Scientist: The target is a DUF2511 domain-containing protein from Pseudomonas: MLKEMVGTGLLLAAFALVGCSGQDEGKEVSAKDFGDDWPFTVSSVQLFCEPNPPKAFMKAPDGSFYALNASAKRFAQQRGWLEVKRVLKPSRWIEGVPADYLTISQQAIELCPQS

The starting design is an antibody Fv, numbered sequentially along each chain: VH: EVQLVESGGGLIQPGGSLRLSCVVSGFDIDDSGISWIRQAPGKGLEWVSVIHSVGVTLYADSVKGRFTISRDSSQNTLYLQMNSLRAEDTAVYYCARLYSRNFAWGQGTLVTVSS VL: DIQMTQSPSPLSASVGDRVTITCQASQDVRKFVNWYQQKPGKAPKLLIHDASKLQAGVPSRFSGSGSGTDFTFTISSLQPEDIATYYCQQNLSFPLTFGGGTKVEIK

The two are predicted to dock like this:
Amino acid sequence: MLKEMVGTGLLLAAFALVGCSGQDEGKEVSAKDFGDDWPFTVSSVQLFCEPNPPKAFMKAPDGSFYALNASAKRFAQQRGWLEVKRVLKPSRWIEGVPADYLTISQQAIELCPQS
Amino acid sequence: EVQLVESGGGLIQPGGSLRLSCVVSGFDIDDSGISWIRQAPGKGLEWVSVIHSVGVTLYADSVKGRFTISRDSSQNTLYLQMNSLRAEDTAVYYCARLYSRNFAWGQGTLVTVSS
Amino acid sequence: DIQMTQSPSPLSASVGDRVTITCQASQDVRKFVNWYQQKPGKAPKLLIHDASKLQAGVPSRFSGSGSGTDFTFTISSLQPEDIATYYCQQNLSFPLTFGGGTKVEIK
Repeated sequence: MLKEMVGTGLLLAAFALVGCSGQDEGKEVSAKDFGDDWPFTVSSVQLFCEPNPPKAFMKAPDGSFYALNASAKRFAQQRGWLEVKRVLKPSRWIEGVPADYLTISQQAIELCPQS
Repeated sequence: EVQLVESGGGLIQPGGSLRLSCVVSGFDIDDSGISWIRQAPGKGLEWVSVIHSVGVTLYADSVKGRFTISRDSSQNTLYLQMNSLRAEDTAVYYCARLYSRNFAWGQGTLVTVSS
Repeated sequence: DIQMTQSPSPLSASVGDRVTITCQASQDVRKFVNWYQQKPGKAPKLLIHDASKLQAGVPSRFSGSGSGTDFTFTISSLQPEDIATYYCQQNLSFPLTFGGGTKVEIK
């Protein structure tokens, strides 16, 4: 009883106080920094990394989250992360292929502790 | 640390076949497009082939129909199958990421086609 | 295919000299030109992308400029460690194509 009541109440209060604060304050990157190589249909995103294993993901201006690497894609359903192709431009080089975003994904991975 | 390590070069007679390998570490081969670039002894650089992260392949006209680029995601390895080799295919062969801002090159493997 | 023509080749200069290498594309490549340094027995190293953007960790004596068909690569004060062959590469479209290279030598 006390264990369940404390766990439930504390968990809700912790989410209310600290909640999405860390999620809302990712590393901002924008089209200005990348020019013509900017891969997304939105002008800026916030980058994040969840460790163990490193899961690169980003927040778009509309508040949606997108998985950026293989590990993040495996956890995407559990985390509510969308497929990044929804916000990818076409490749500049290859017709019918989405833009490459590896540089962005690697910047996100750098936010995790390096082992 | 990103590393690309080529192997499989050697001496071969004209008309022969050879398979080059490029073992990749520091990133998932499925997350980036990777090219083969070659350099004849004492000469300049020539792009040979690319496999894009979504599996689309492109080839230089000089090698179309003779060379096949492929990858094995479970081994994080890129391949170049070279058939019907000619003297002008003599070169150091590099694997490289060329169209991401995160450029990386292997150290190369020498292919000599000589009778 | 887009052809890239480099000059001069080769180039001799003294330590401390300003070195200028030019590259001309056979058609408009906008700003999509990369510059590489290659030392003997080594893989090429990217110095500059998109005509003028210096890669991280590359000394500021290296610079690039141009757009369209005419591109320039400059070493403001040549150092002994800059002895290498330099290549331009158009990055507009496949096939990716390189200039013929400029071997920079001291003296």

How does it sit?

Colleague: All structures and outcomes here come from computed models of the complex, not from measurement. Both chains gather around the target loop bearing Arg92, Trp93, Ile94, Val97 and Pro98. The heavy chain also reaches the helix at target Leu102, while basic binder residues pair with target Asp36 and Asp37.

Scientist: What does light-chain aspartate 50 to arginine do?

Colleague: This CDR-L2 aspartate lies near target Asp37, another negative charge. The substitution is predicted to be strongly deleterious. No reliable pose emerges, so contacts cannot explain why.

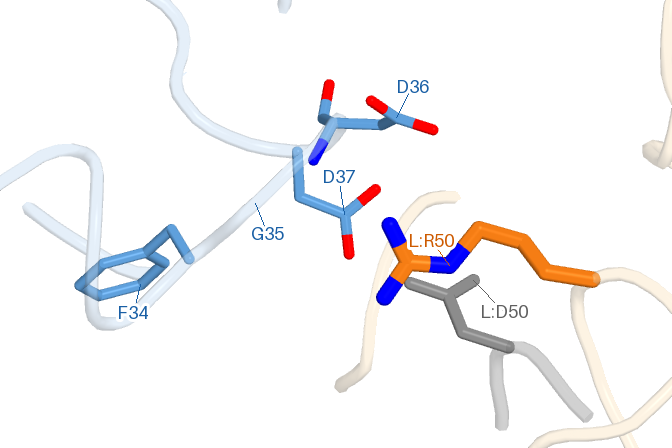
Light-chain aspartate 50 to arginine near target Asp36 and Asp37, with the old side chain gray, the new one orange and target residues blue. Dashes in these pictures mark polar contacts in a single prediction; some don't hold up in repeat predictions, and the text doesn't count them.

Scientist: And heavy-chain asparagine 102 to lysine?

Colleague: The asparagine, in CDR-H3, hydrogen-bonds to target Gln106. This step is computed to be highly unfavorable, and the binder's placement becomes uncertain. A long, charged side chain may fit poorly against the helix.

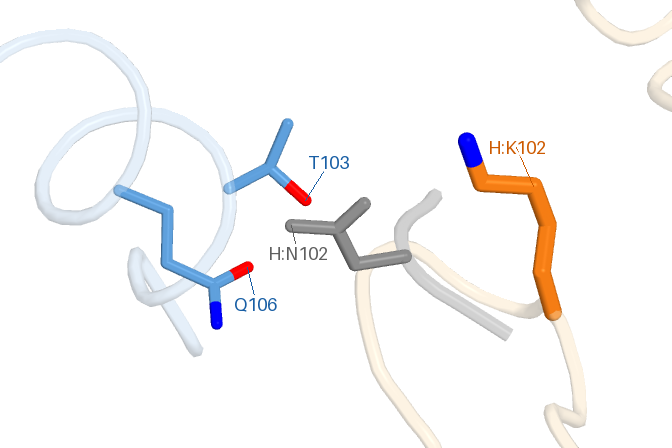
Heavy-chain asparagine 102 to lysine, overlaid on the earlier pose, with target Thr103 and Gln106.

Scientist: What about heavy-chain arginine 101 to phenylalanine with light-chain lysine 31 to leucine?

Colleague: The arginine touches target Phe34 and forms a salt bridge with Asp37; the lysine pairs with target Asp36. Together they are predicted to be deleterious, leaving the start as the running best. There is no dependable pose, though removing both charges from an acidic patch is a plausible cause.

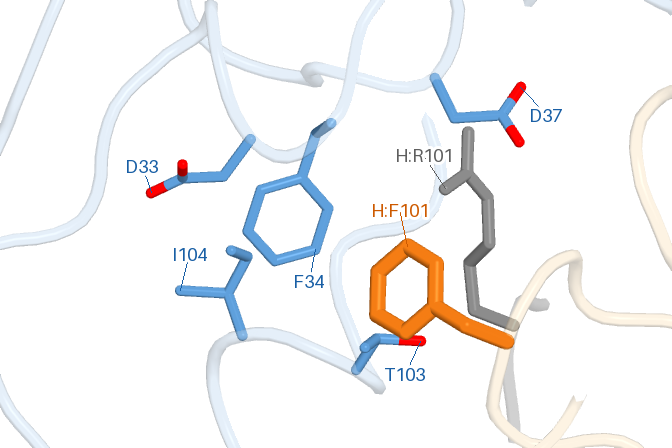
Heavy-chain arginine 101 to phenylalanine, overlaid on the earlier pose, with target Phe34 and Asp37.

Scientist: How does heavy-chain tyrosine 99 to methionine fare?

Colleague: This CDR-H3 tyrosine rests against target Trp93 and Asp100. Methionine is computed to be favorable and enters the running best. It keeps the Trp93 contact, and the heavy-chain Gly33 backbone bonds to target Asp100. Heavy-chain Asn102 switches from target Gln106 to Thr103, while light-chain Lys31 loses its salt bridge. A slimmer, flexible side chain may let the loops settle differently.

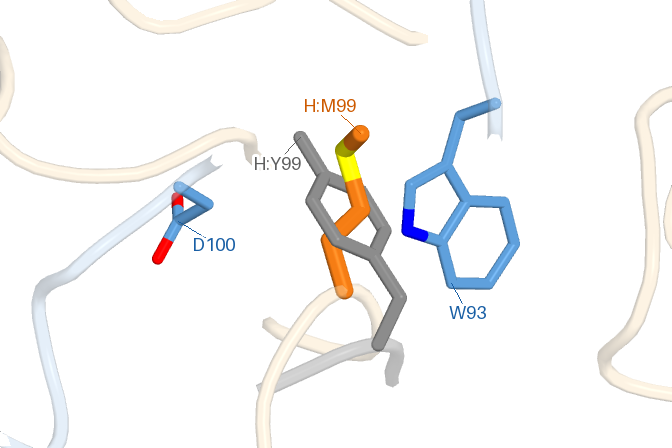
Heavy-chain tyrosine 99 to methionine, with target Trp93 and Asp100.

Scientist: And heavy-chain serine 32 to alanine with light-chain phenylalanine 94 to leucine?

Colleague: The serine meets target Leu102, and the phenylalanine meets target Trp93 and Ile94. The pair is predicted to be beneficial, so both carry forward. Those contacts persist, and heavy-chain Met99 gains a backbone hydrogen bond to target Trp93 as heavy-chain Gly33 loses its bond. Smaller nonpolar groups may fit more snugly, but neither can be credited alone.

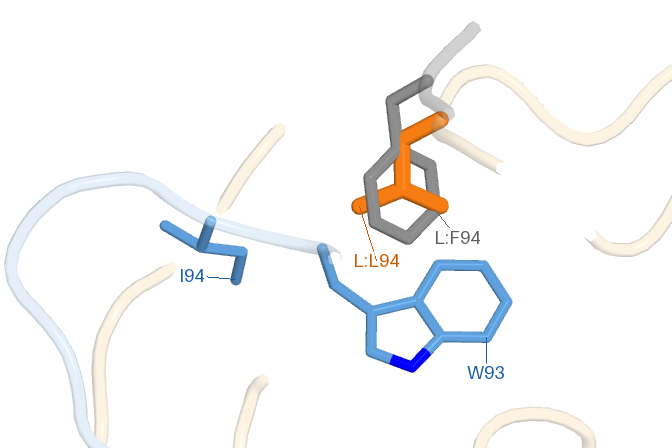
Light-chain phenylalanine 94 to leucine, with target Trp93 and Ile94.

Scientist: What of heavy-chain methionine 99 to glycine plus heavy-chain arginine 101 to tyrosine?

Colleague: The methionine lies against target Trp93 and Ile94; the arginine's backbone bonds to target Thr103. This step is computed to be unfavorable. Glycine only grazes target Trp93, tyrosine meets target Phe34 and Thr103, and heavy-chain Asn102 loses its hydrogen bond to Thr103. Lost CDR-H3 interactions may outweigh the new contacts that appear in CDR-H1.

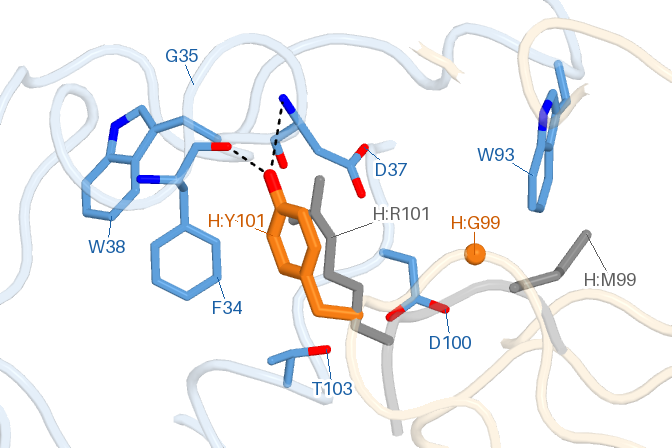
Heavy-chain arginine 101 to tyrosine and methionine 99 to glycine, with target Phe34, Trp93 and Thr103.

Scientist: And heavy-chain serine 100 to glycine with light-chain serine 93 to alanine?

Colleague: The first brushes target Asp100, Leu102 and Thr103, the second target Arg92 and Trp93. The combination is predicted to be deleterious. Both replacements skim Trp93, heavy-chain Met99 loses its backbone bond, and light-chain Asp50 nears target Asp37. The serines may help shape their loops.

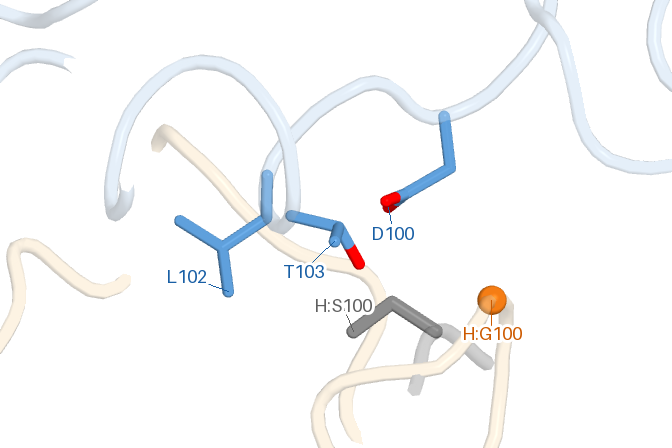
Heavy-chain serine 100 to glycine, with target Asp100, Leu102 and Thr103.

Scientist: What happens with heavy-chain aspartate 31 to lysine?

Colleague: This CDR-H1 aspartate touches target Asn69 and hydrogen-bonds to the Ala70 backbone. Lysine is computed to be very unfavorable. It lies on target Leu102 instead, and heavy-chain Val54 leaves target Pro98. The site probably prefers a short hydrogen-bond acceptor at the start of that helix.

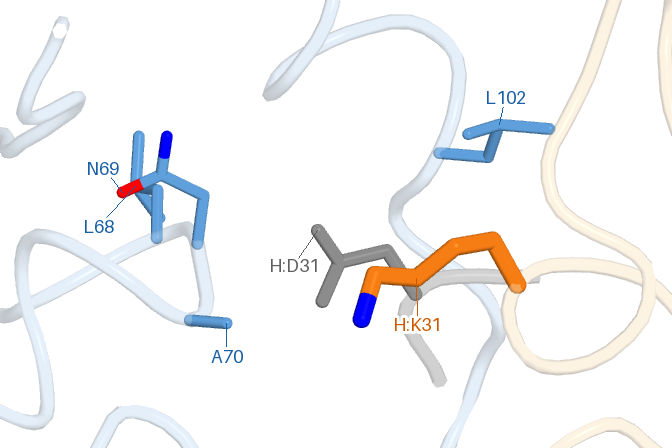
Heavy-chain aspartate 31 to lysine, with target Asn69, Ala70 and Leu102.

Scientist: How about heavy-chain valine 54 to leucine with light-chain phenylalanine 32 to tyrosine?

Colleague: The valine covers target Val97 and Pro98; the phenylalanine contacts target Asp36, Asp37 and Arg92. This pairing is predicted to be deleterious. Leucine retains only Pro98 and tyrosine only Arg92, so thinner packing at either site could be responsible.

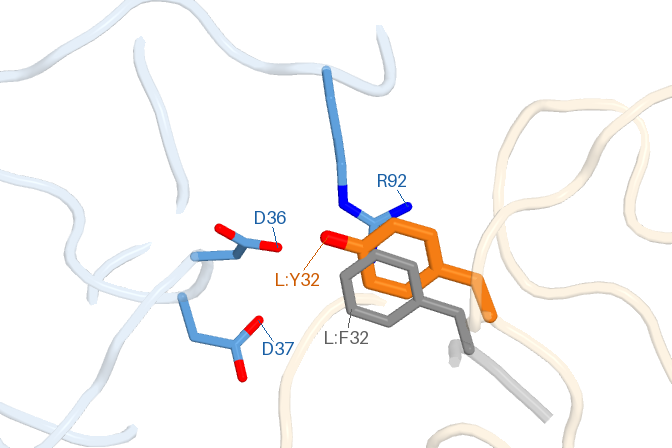
Light-chain phenylalanine 32 to tyrosine, with target Asp36, Asp37 and Arg92.

Scientist: And light-chain asparagine 91 to leucine with light-chain leucine 94 to proline?

Colleague: Both CDR-L3 residues touch target Trp93. The asparagine's backbone also bonds to target Arg92, and the leucine meets target Ile94. The step is computed to be strongly unfavorable, with no trustworthy pose. Proline might distort the loop, but the two effects cannot be separated.

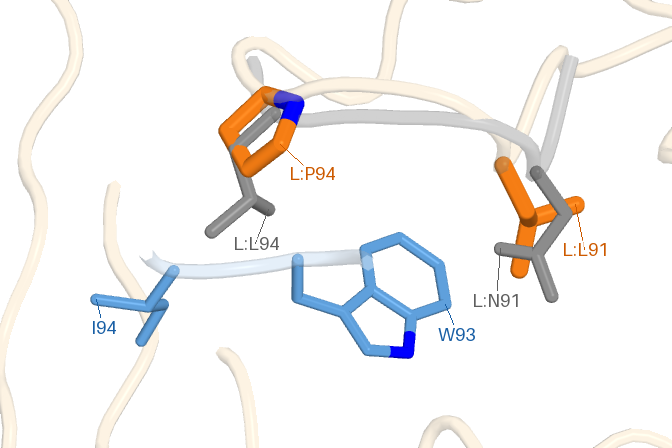
Light-chain leucine 94 to proline and asparagine 91 to leucine, overlaid on the earlier pose, with target Trp93 and Ile94.

Scientist: What does heavy-chain serine 53 to tryptophan do?

Colleague: This CDR-H2 serine has no consistent target partner. Tryptophan is predicted to be highly beneficial and joins the running best. It nestles against target Lys85, Leu88, Pro98, Asp100 and Tyr101 and hydrogen-bonds to the Ala99 backbone. The broad indole, with its NH donor, probably fills a hollow that serine cannot reach.

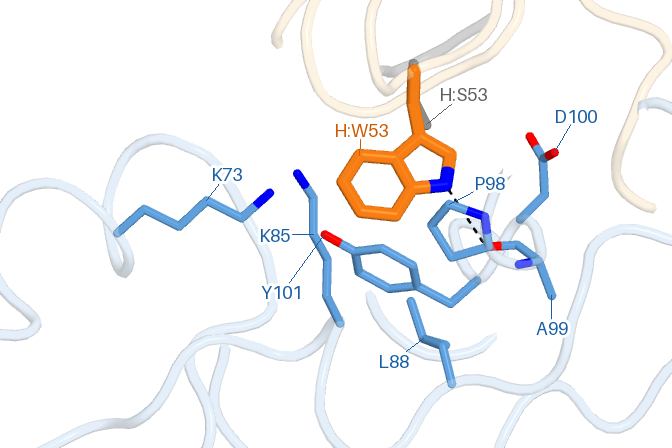
Heavy-chain serine 53 to tryptophan, with target Lys85, Leu88, Pro98, Ala99, Asp100 and Tyr101.

Scientist: And light-chain asparagine 91 to aspartate?

Colleague: The asparagine still bonds to target Arg92 and rests on Trp93. The substitution is predicted to be neutral and is not kept. Aspartate adds a salt bridge to Arg92 and a backbone bond to Trp93, but light-chain Leu92 loses its bond to Arg92 and light-chain Leu96 its Trp93 contact. Gains and losses seem to cancel.

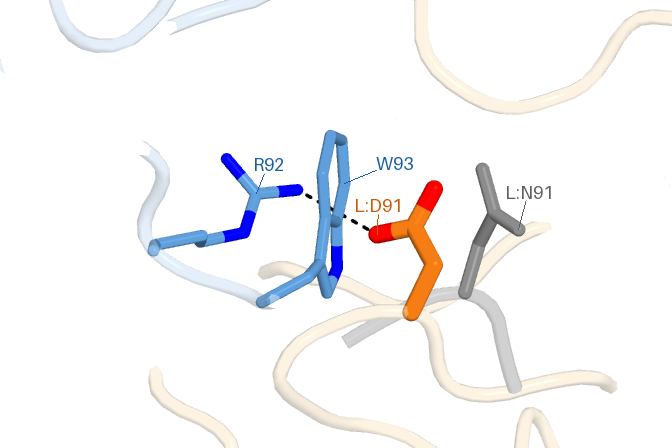
Light-chain asparagine 91 to aspartate, with target Arg92 and Trp93.

Scientist: What about light-chain asparagine 91 to serine with light-chain leucine 96 to alanine?

Colleague: Both old residues contact target Trp93. The pair is computed to make little difference, so the running best stands. Serine preserves the asparagine's contacts, while alanine scarcely reaches Trp93. Added heavy-chain packing against target Phe34, Pro98 and Leu102 may compensate.

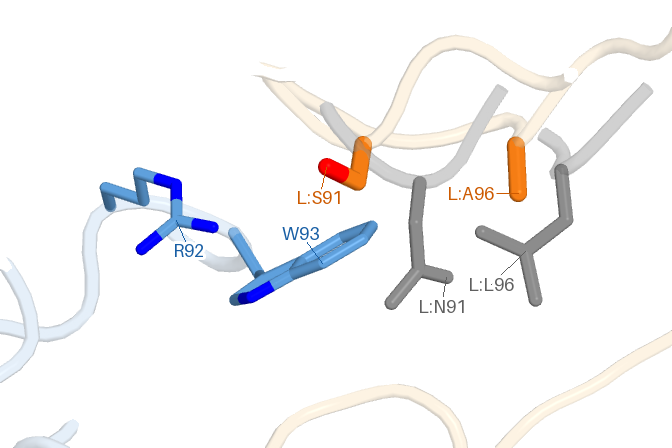
Light-chain asparagine 91 to serine and leucine 96 to alanine, with target Arg92 and Trp93.

Scientist: How does light-chain aspartate 50 to arginine fare on this running best?

Colleague: Here the aspartate has no persistent target contact. Arginine is predicted to be neutral and is not adopted. It forms a salt bridge with target Asp37, perhaps offset by heavy-chain Met99 leaving target Ile94. Its earlier penalty apparently depends on the surrounding sequence.

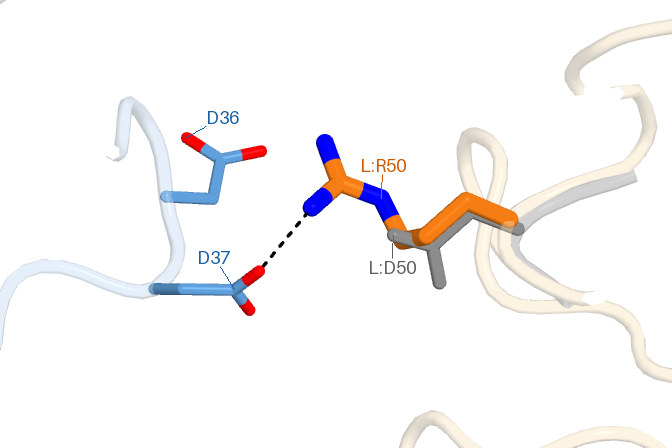
Light-chain aspartate 50 to arginine, with target Asp36 and Asp37.

Scientist: And heavy-chain glycine 26 to isoleucine?

Colleague: This CDR-H1 glycine makes no lasting contact. The step is computed to be neutral, and glycine stays. Despite some shifts elsewhere, isoleucine only brushes target Gln106, probably too peripherally to matter.

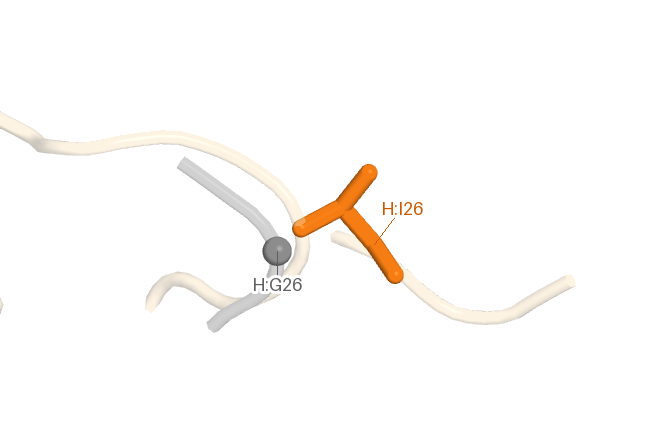
Heavy-chain glycine 26 to isoleucine, with no target residue near enough to draw.

Scientist: What about light-chain phenylalanine 32 to tyrosine alone?

Colleague: The CDR-L1 ring now leans on target Arg92. Tyrosine is predicted to be neutral and is not retained. It keeps that contact and hydrogen-bonds to target Asp37, but light-chain Asp50 also approaches that acid, possibly cancelling the gain. This hints that the earlier paired loss comes from heavy-chain Leu54, though the backgrounds differ.

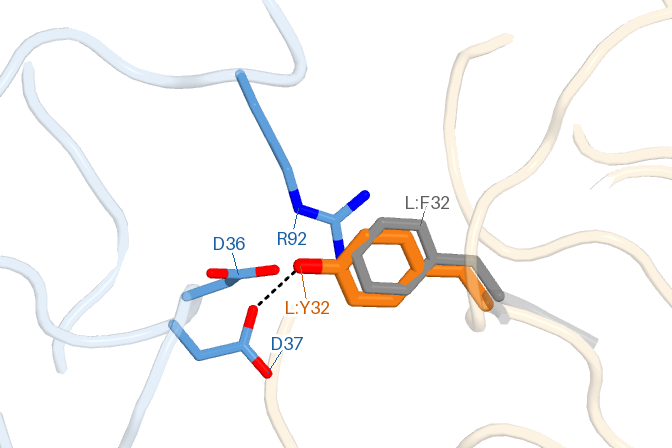
Light-chain phenylalanine 32 to tyrosine, with target Asp36, Asp37 and Arg92.

Scientist: Which design is best overall?

Colleague: The one with heavy-chain Ala32, Trp53 and Met99 and light-chain Leu94. Its interface is confidently modelled and computed to be far more favorable than the start: VH: EVQLVESGGGLIQPGGSLRLSCVVSGFDIDDAGISWIRQAPGKGLEWVSVIHWVGVTLYADSVKGRFTISRDSSQNTLYLQMNSLRAEDTAVYYCARLMSRNFAWGQGTLVTVSS VL: DIQMTQSPSPLSASVGDRVTITCQASQDVRKFVNWYQQKPGKAPKLLIHDASKLQAGVPSRFSGSGSGTDFTFTISSLQPEDIATYYCQQNLSLPLTFGGGTKVEIK

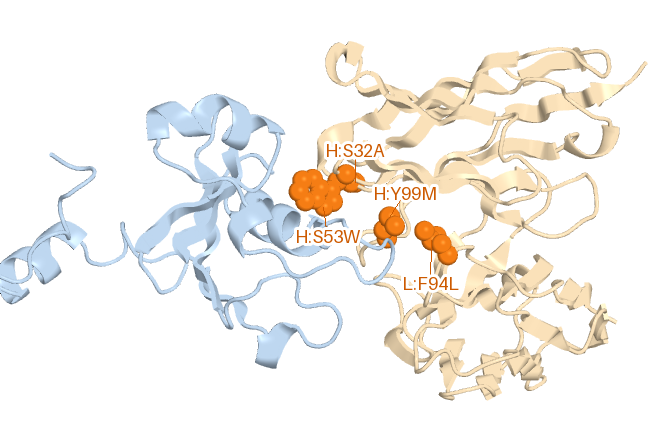
The final complex, with the target pale blue, the binder pale orange and side chains that differ from the start as orange spheres.

Scientist: So what does this target want from a binder?

Colleague: The predictions favor a nonpolar grip on its loop, above all tryptophan at heavy-chain 53, beside target Leu88, Pro98 and Tyr101. Medium-sized hydrophobic residues, heavy-chain Met99 and light-chain Leu94, suit target Trp93 and Ile94, while heavy-chain His52 and Val54 cover target Val97. Short polar side chains, heavy-chain Asp31 and Asn102, bond to the helices, and the CDR-L3 backbone holds target Arg92.

They disfavor lysine at heavy-chain 31 or 102. Paired substitutions also caution, less decisively, against glycine in CDR-H3, proline in CDR-L3, and stripping the positive charges facing target Asp36 and Asp37. Extra salt bridges bring no predicted gain, whereas covering unused target surface brings the largest.